The binder covers a largely helical surface of an RNA polymerase sigma-70 region 4 domain-containing protein from a Vulcanimicrobiota bacterium. This surface combines exposed aromatic and aliphatic side chains with an arginine-rich loop and a hydrophobic stretch near the C-terminus.

Target sequence: MKRLLRNLYHPVALRRDHLASDIRFLRRQAPVTRPFDETDVRLVQRFILWCVTLLDAETHTLRGAIARKRQRAIIEQYDIAGRPRDGVASDLGISLRQFYRERQVALQRLADQIGDALTANRTIGSQAEPALFDRAG

The starting design is an 82-residue minibinder with four helices: SPSSLWDVASDALKKYPEYPDVIFPLFMNVNKMMGKGKTKKEIVDYIDEVAKSKSGKEQEVAKDFKKYFLEMVETLKERAAQ

Predicted starting complex, target first:
């Protein structure tokens, strides 16, 4: 996850990332023989940025909402934008210990969102198409 | 013409770049339904319910997502018949 976020705006490095390659499986219709093109890069970028916005999703508690806003801000400012750790932690009003704890939670939440998409797609590839074709199912 | 659900999401984002909050939930839920072996009718009924819950531009986005999904289904049928 960390490597994917660091390379989000580096197309060559992004194309070589194993997780970005796995996300590309969402386009599979045949054996993957074509290059990871600019359309794939843009779509992976848009998808990951959308997943990051979900880190700030509403929760039932005010304390939970504040923590989720920090988690999103950490990923956006530190992992994606590459801002110095101390500056990010200072701006958020948290210790370095709390920064690393919140970041680890954020990375796990982001990985879970992406994993749900990848798992469903990998299971489907051989079975979903026949149910779509017949009016009886 | 879209040939995967990822292509459906891509086509929708090209037309409606400001509406990922409509497109990606549709993509994720339709992808999950396809994994469970849901029929075309069941998936279209879901997308229609999402469209009914939206208004203005967001409703247009959901309706066009449905259009691209149906185009994908026809493309996959044509390939399967070859």
């Amino acid at each position: 996850m960390k490597r994917l976020l660091r390379n989000l705006y580096h197309p060559v490095a992004l194309r070589r990332d194993h997780l970005a390659s796995d996300i590309r499986f969402l386009r599979r219709q045949a054996p993957v023989t074509r290059p990871f093109d600019e359309t794939d890069v843009r779509l992976v970028q848009r998808f990951i940025l959308w997943c990051v916005t979900l880190l700030d999703a509403e929760t039932h508690t005010l304390r939970g909402a504040i923590a989720r806003k920090r988690q999103r801000a950490i990923i956006e400012q530190y992992d994606i934008a590459g801002r110095p750790r101390d500056g990010v932690a200072s701006d958020l009003g948290i210790s370095l210990r709390q920064f690393y704890r919140e970041r680890q939670v954020a990375l796990q939440r982001l990985a879970d969102q992406i994993g749900d998409a990848l798992t469903a797609n990998r299971t489907i590839g051989s079975q979903a198409e026949p149910a779509l074709f017949d009016r009886a199912g | 013409s879209p040939s995967s659900l990822w292509d459906v999401a891509s086509d929708a984002l090209k037309k409606y770049p400001e509406y990922p909050d409509v497109i990606f939930p549709l993509f994720m839920n339709v992808n999950k339904m396809m994994g469970k072996g849901k029929t075309k009718k069941e998936i279209v009924d879901y997308i229609d319910e999402v469209a009914k819950s939206k208004s203005g531009k967001e409703q247009e986005v959901a309706k066009d997502f449905k259009k691209y999904f149906l185009e994908m289904v026809e493309t996959l049928k044509e390939r399967a018949a070859q």

All structures and binding effects described here are computed predictions, not laboratory measurements. Each step mutates the reference, the best design so far, and is compared with it.

## Step 1: position 17

With p.Pro17Gly, the design ranks lower. In the loop after helix 1, binder Pro17 makes a backbone hydrogen bond to target Arg46, whereas glycine hardly reaches it. Binder Glu18 gains a salt bridge to that arginine, but this apparently cannot compensate, perhaps because glycine loosens the loop.

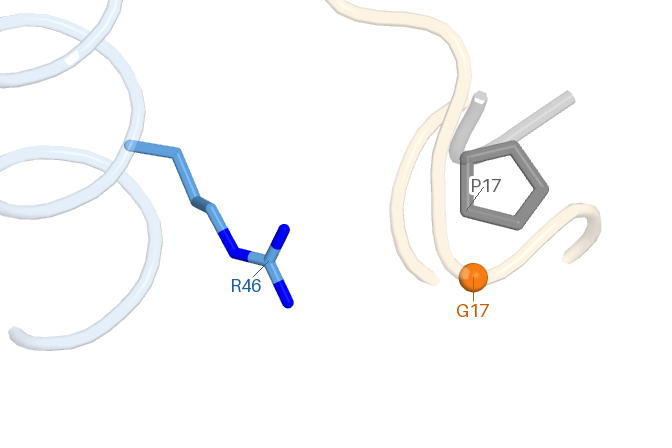
The p.Pro17Gly site beside target Arg46, with the old side chain in gray, the new in orange and target residues in blue. The close-ups each come from a single predicted structure, whose polar contacts are dashed; the text counts only contacts that most of the models share.

## Step 2: positions 24, 28 and 69

Together, p.Phe24Trp, p.Met28Leu and p.Phe69Ile are predicted to impair binding severely, leaving no reliable pose. In the reference, binder Phe24 and Met28 in helix 2 both rest against target Phe47 and Trp50, while binder Phe69 only grazes target Leu132. Reshaping the aromatic contact may be the cause, but no mutation is isolated.

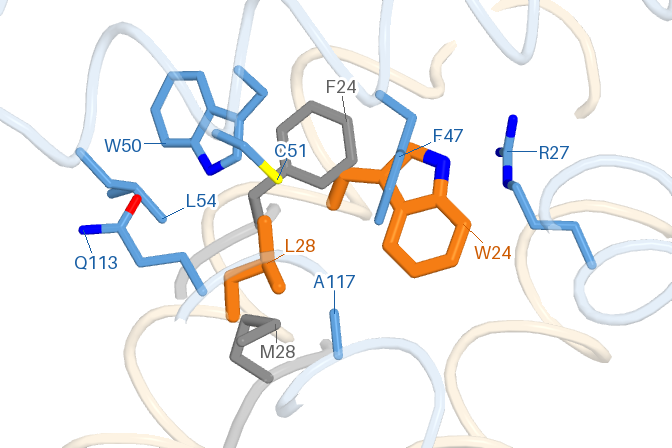
The p.Met28Leu and p.Phe24Trp sites, with target residues including Phe47, Trp50 and Ala117.

## Step 3: position 34

The p.Met34Val variant ranks about level with the reference, which stays. At this helix 2 position, valine keeps methionine's packing on target Ile124 and Leu132 and adds Ala128. Either hydrophobic side chain seems adequate.

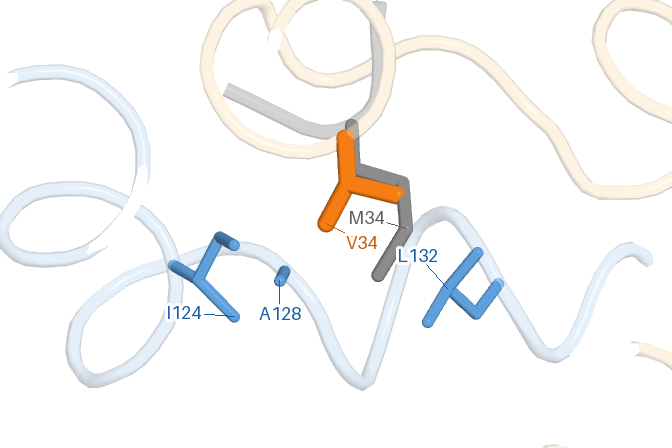
The p.Met34Val site with target Ile124, Ala128 and Leu132.

## Step 4: position 13

The mutation p.Leu13Met is predicted to improve binding greatly, and the variant becomes the reference. From helix 1, binder Leu13 only brushes target Leu43 and Arg46, while methionine packs against both. Its longer, flexible chain probably reaches surface that branched leucine cannot.

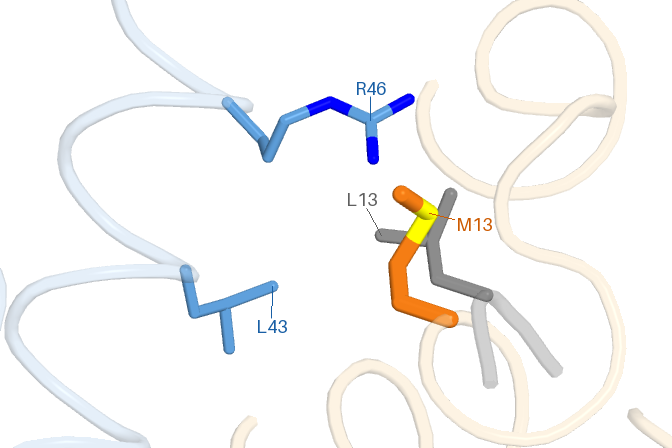
The p.Leu13Met site with target Leu43 and Arg46.

## Step 5: position 79

Introducing p.Arg79Val leaves the ranking essentially unchanged, and it is not kept. Binder Arg79 in helix 4 skims target Ala30, and valine instead packs on target Pro31. Other contacts come and go with no apparent net benefit.

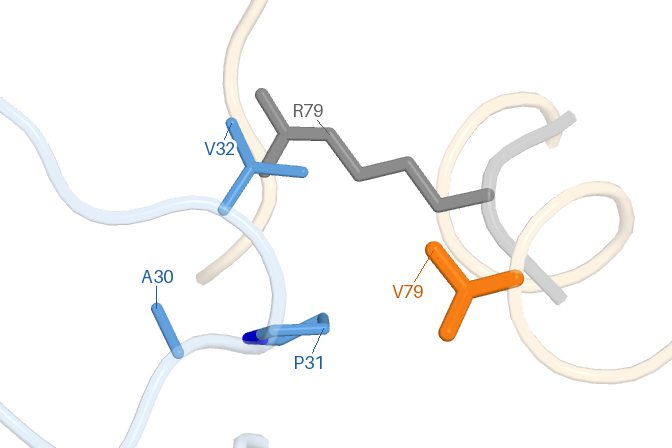
The p.Arg79Val site with target Ala30, Pro31 and Val32.

## Step 6: position 40

The p.Lys40Tyr design is predicted to bind worse. Binder Lys40 in helix 3 packs on target Leu132 and shares a backbone hydrogen bond with target Ala131. Tyrosine holds no stable contact, and binder Val73 and Ala80 lose target Leu132 and Phe133, respectively. The ring may fit poorly against the target's C-terminal stretch.

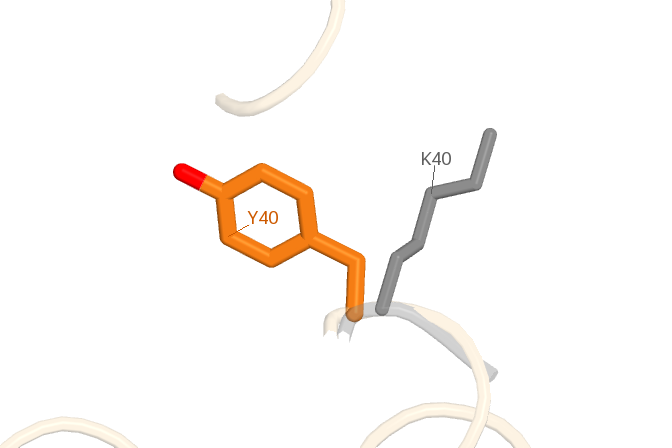
The p.Lys40Tyr site, with the old binder overlaid on the new pose and no target residue near enough to draw.

## Step 7: positions 14, 20 and 24

Combining p.Lys14Glu, p.Pro20Asn and p.Phe24Trp ranks far lower, with no dependable pose. In the reference, binder Lys14 packs on target Thr39, binder Pro20 makes little contact, and binder Phe24 lies against target Leu43, Arg46, Phe47 and Trp50. Tryptophan at 24 is shared with step 2, which makes its bulk a suspect without proving it responsible.

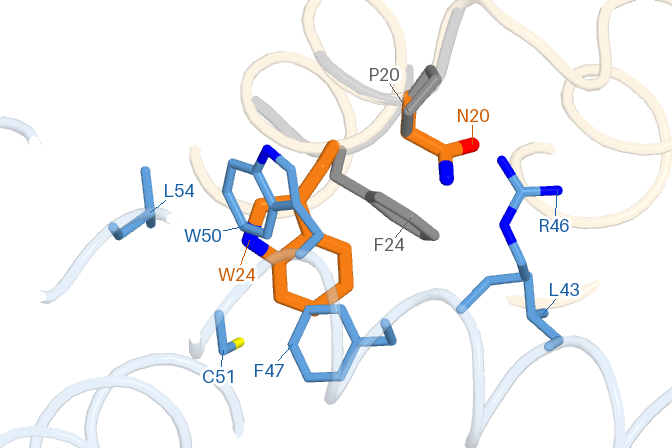
The p.Phe24Trp and p.Pro20Asn sites, overlaid on the earlier pose, with target residues including Arg46, Phe47 and Trp50.

## Step 8: positions 4, 20 and 73

A design carrying p.Ser4Met, p.Pro20Val and p.Val73Ala is predicted to bind much worse and cannot be placed confidently. In the reference, binder Ser4 packs on target Arg27 and binder Val73 on target Leu132, while binder Pro20 is peripheral. Alanine offers less hydrophobic surface than valine, but the individual effects cannot be separated.

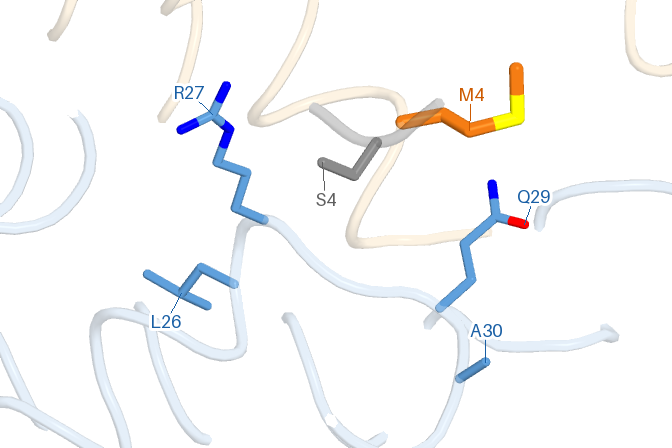
The p.Ser4Met site with target Leu26, Arg27, Gln29 and Ala30.

## Step 9: positions 3, 10 and 20

The set p.Ser3His, p.Ser10Tyr and p.Pro20Glu ranks higher and becomes the reference. Each replaces a residue that scarcely meets the target. Binder His3, in the N-terminal loop, packs on target Ala30. Binder Tyr10, in helix 1, spreads over target Arg34, Asp37, Thr39, Asp40 and Leu43 and hydrogen-bonds to Asp37. Binder Glu20, in helix 2, forms salt bridges with target Arg42 and Arg46.

Added packing and complementary charge plausibly outweigh the losses, which include the contacts of binder Met13 and Pro17 with target Arg46. No single mutation can be credited.

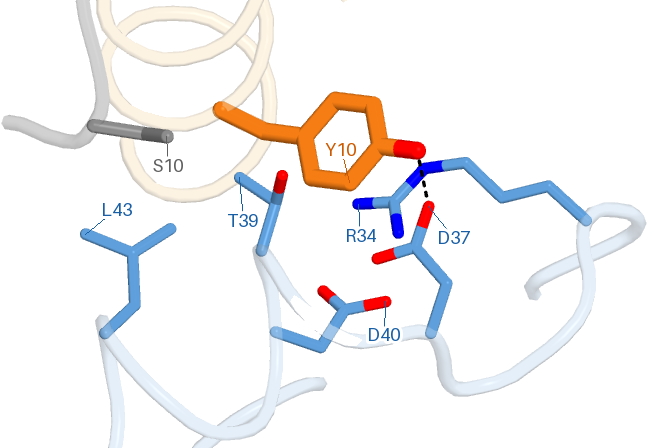
The p.Ser10Tyr site with target Arg34, Asp37, Thr39, Asp40 and Leu43.

## Step 10: positions 7, 31 and 76

Predicted binding is much worse with p.Asp7Glu, p.Asn31Ser and p.Leu76Ile. Glutamate keeps binder Asp7's salt bridge to target Arg34 but loses the one to Arg28. Serine gives up binder Asn31's hydrogen bonding to target Arg27, and isoleucine retains target Phe133 but not Gln29. Each conservative swap thus loosens the hold on the target's arginine-rich loop, though their shares are unknown.

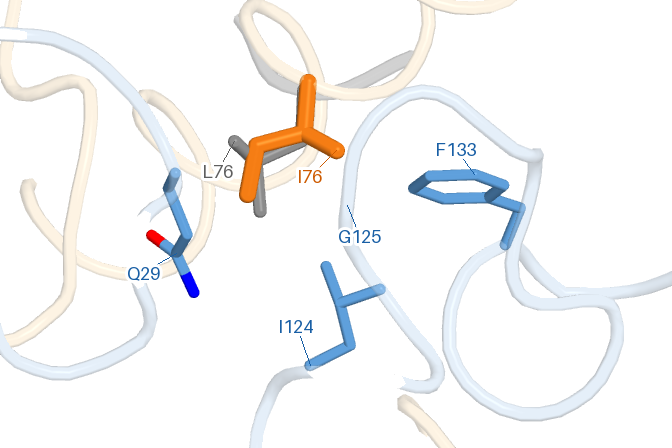
The p.Leu76Ile site with target Gln29, Ile124, Gly125 and Phe133.

## Step 11: position 24

On its own, p.Phe24Gln ranks far lower and yields no credible pose. Binder Phe24 packs on target Arg46, Phe47 and Trp50. A polar amide probably cannot replace a flat, nonpolar ring among these side chains.

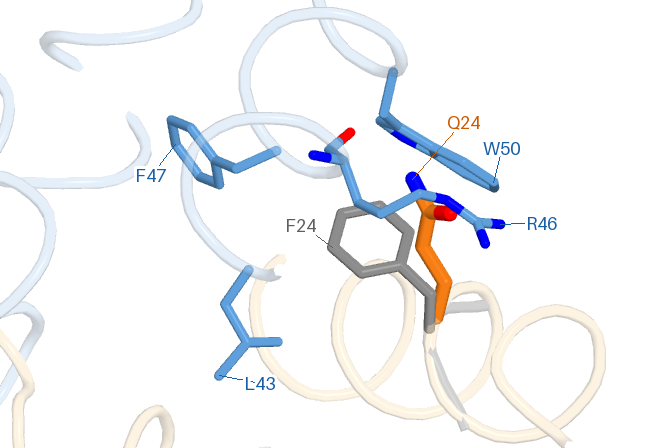
The p.Phe24Gln site, overlaid on the earlier pose, with target Leu43, Arg46, Phe47 and Trp50.

## Step 12: position 76

For p.Leu76Val, the prediction is much worse binding. Binder Leu76 in helix 4 spans target Gln29 and Phe133. Valine keeps Phe133 and gains Ile124 but loses Gln29, and binder Asn31 stops hydrogen-bonding to target Arg27. Since isoleucine also loses Gln29, leucine's shape may reach the loop better than a beta-branched side chain.

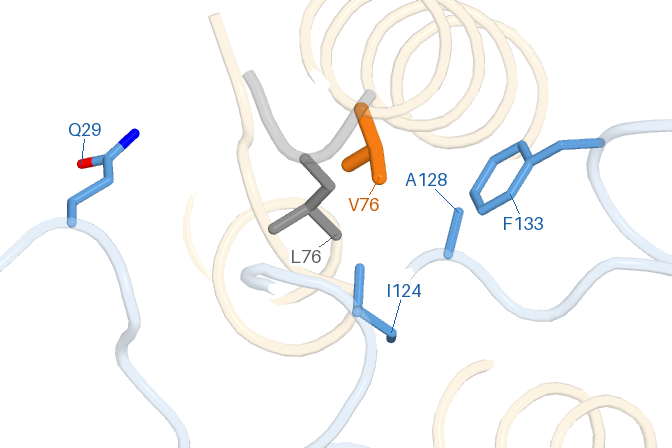
The p.Leu76Val site with target Gln29, Ile124, Ala128 and Phe133.

## Step 13: position 14

The mutation p.Lys14Leu is predicted to impair binding sharply. Binder Lys14 in helix 1 now forms a salt bridge with target Asp37, while uncharged leucine merely grazes target Thr39. Polar contacts with target Arg27 and Arg28 also disappear, suggesting that the charge pair helps position the wider interface.

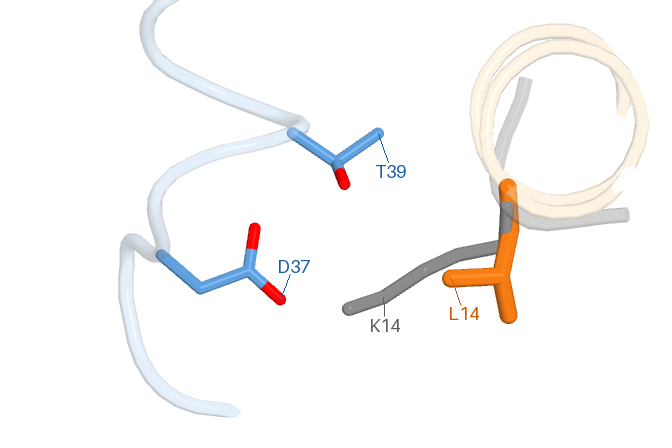
The p.Lys14Leu site with target Asp37 and Thr39.

## Step 14: position 5

With p.Leu5Phe, the design ranks far lower and has no trustworthy pose. Binder Leu5 in helix 1 has only slight contact with target Leu26, so the contacts do not explain a loss this large.

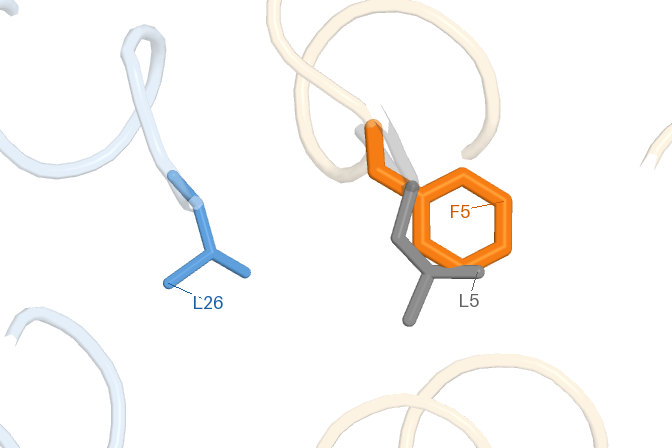
The p.Leu5Phe site, overlaid on the earlier pose, with target Leu26.

## Step 15: position 7

The p.Asp7Gln variant is predicted to bind worse. Binder Asp7 in helix 1 forms salt bridges with target Arg28 and Arg34, whereas neutral glutamine only hydrogen-bonds to Arg34. Glutamate also loses Arg28 in step 10, so short length may matter alongside negative charge.

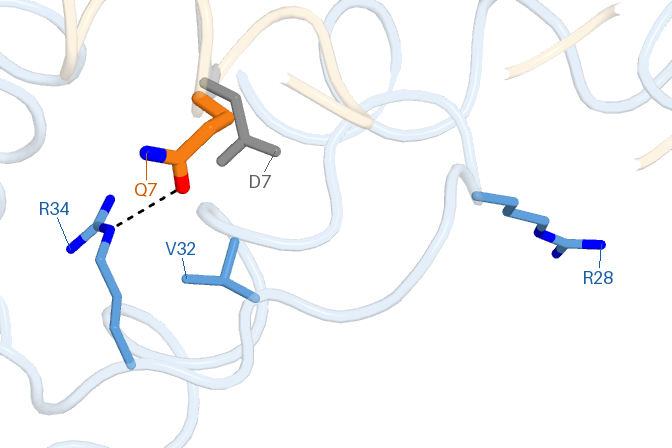
The p.Asp7Gln site with target Arg28, Val32 and Arg34.

## Step 16: position 24

Making p.Phe24Asp ranks the design far lower, without a reliable pose. Although target Arg46 is nearby, a small carboxylate is likely a poor substitute for the ring that covers target Phe47 and Trp50.

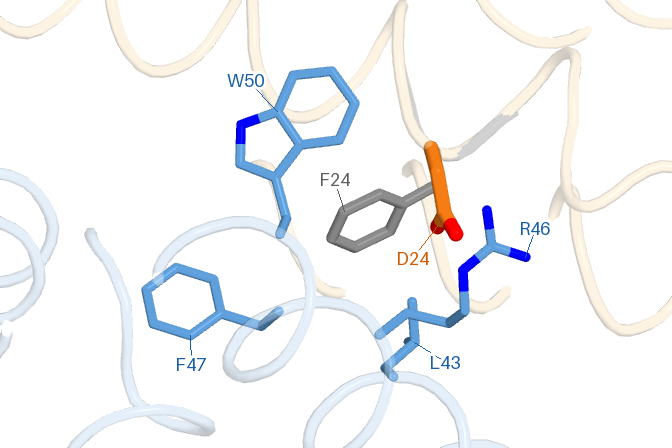
The p.Phe24Asp site, overlaid on the earlier pose, with target Leu43, Arg46, Phe47 and Trp50.

## Step 17: positions 24, 69 and 77

Jointly, p.Phe24Glu, p.Phe69Trp and p.Lys77Ala are predicted to impair binding heavily, and the pose is uncertain. They remove binder Phe24's ring, enlarge a residue with marginal contact to target Leu132, and trim binder Lys77, which packs on target Phe133. Steps 11 and 16 suggest that losing the ring could suffice, though it is not isolated here.

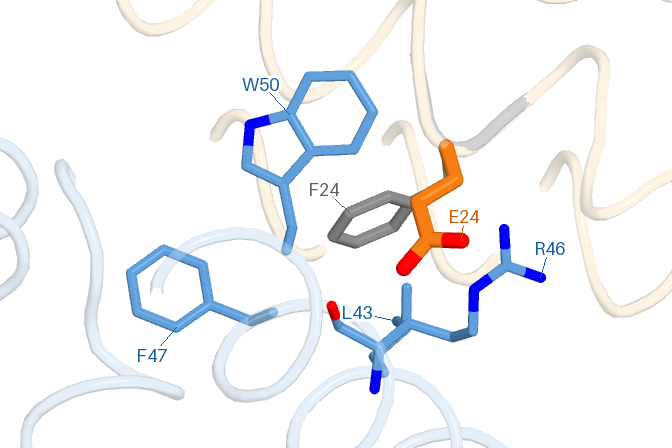
The p.Phe24Glu site, overlaid on the earlier pose, with target Leu43, Arg46, Phe47 and Trp50.

## Step 18: positions 10, 31 and 37

The combination of p.Tyr10Phe, p.Asn31His and p.Gly37Val ranks far lower. Phenylalanine preserves binder Tyr10's packing but lacks the hydroxyl to bond with target Asp37. Histidine still hydrogen-bonds to target Arg27, but the backbone bond at that position is lost. The binder's loop position 37 remains peripheral as valine. The missing hydrogen bonds may contribute, as may strain from replacing a loop glycine.

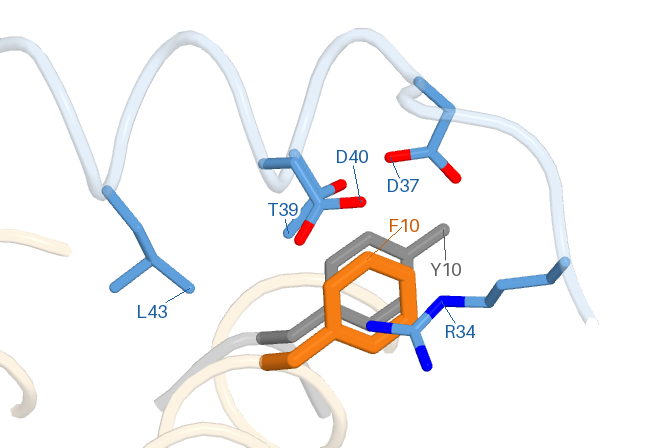
The p.Tyr10Phe site with target Arg34, Asp37, Thr39, Asp40 and Leu43.

## Step 19: position 10

The p.Tyr10Arg design is predicted to bind much worse. Arginine gains salt bridges to target Asp37 and Asp40, but it loses tyrosine's packing on target Leu43 and brings positive charge close to target Arg34. The pose shifts. This mixed-charge patch seems to prefer a neutral ring with a hydrogen-bonding tip.

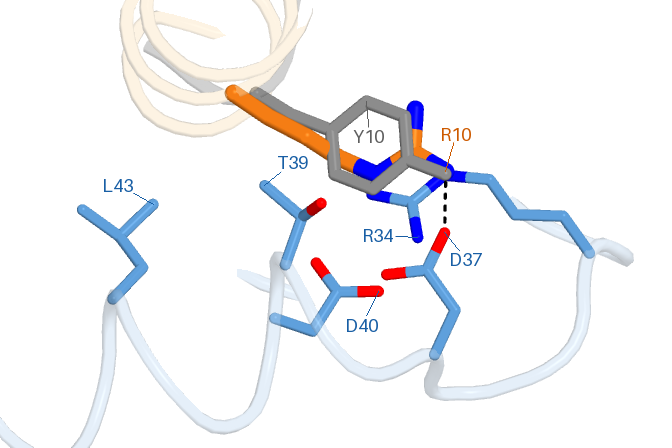
The p.Tyr10Arg site with target Arg34, Asp37, Thr39, Asp40 and Leu43.

## What this target wants

The best design is the reference from step 9, carrying p.Ser3His, p.Ser10Tyr, p.Leu13Met and p.Pro20Glu. It ranks far higher than the start, with a confidently predicted interface.

Final sequence: SPHSLWDVAYDAMKKYPEYEDVIFPLFMNVNKMMGKGKTKKEIVDYIDEVAKSKSGKEQEVAKDFKKYFLEMVETLKERAAQ

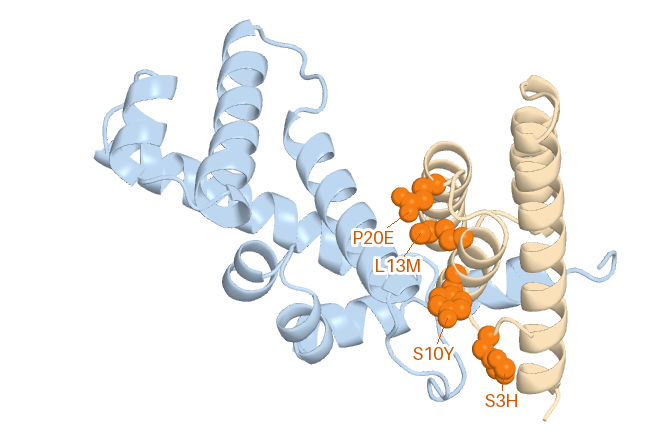
The whole final complex, with the target in pale blue, the binder in pale orange and the side chains that differ from the start as orange spheres.

The predictions favor a hydrophobic center, with binder Phe24 and Met28 against target Phe47 and Trp50, and binder Trp6 and Met13 against target Leu43. Every design that replaces Phe24 loses a reliable pose, and Met13 is the only mutation predicted to improve binding on its own.

Around that center, they favor matched polar partners: binder Asp7 for target Arg28 and Arg34, binder Tyr10 and Lys14 for target Asp37, and binder Asn31 for target Arg27. Binder Glu20 complements target Arg42 and Arg46, though its benefit is seen only in combination. Binder Leu76 links target Gln29 and Phe133, and binder Lys40 packs on target Leu132.

Binder positions 34 and 79 each tolerate valine in the backgrounds tested. The predictions argue against polar residues at 24, arginine at 10, removing the charge at 7 or 14, valine at 76, glycine at 17, phenylalanine at 5 and tyrosine at 40.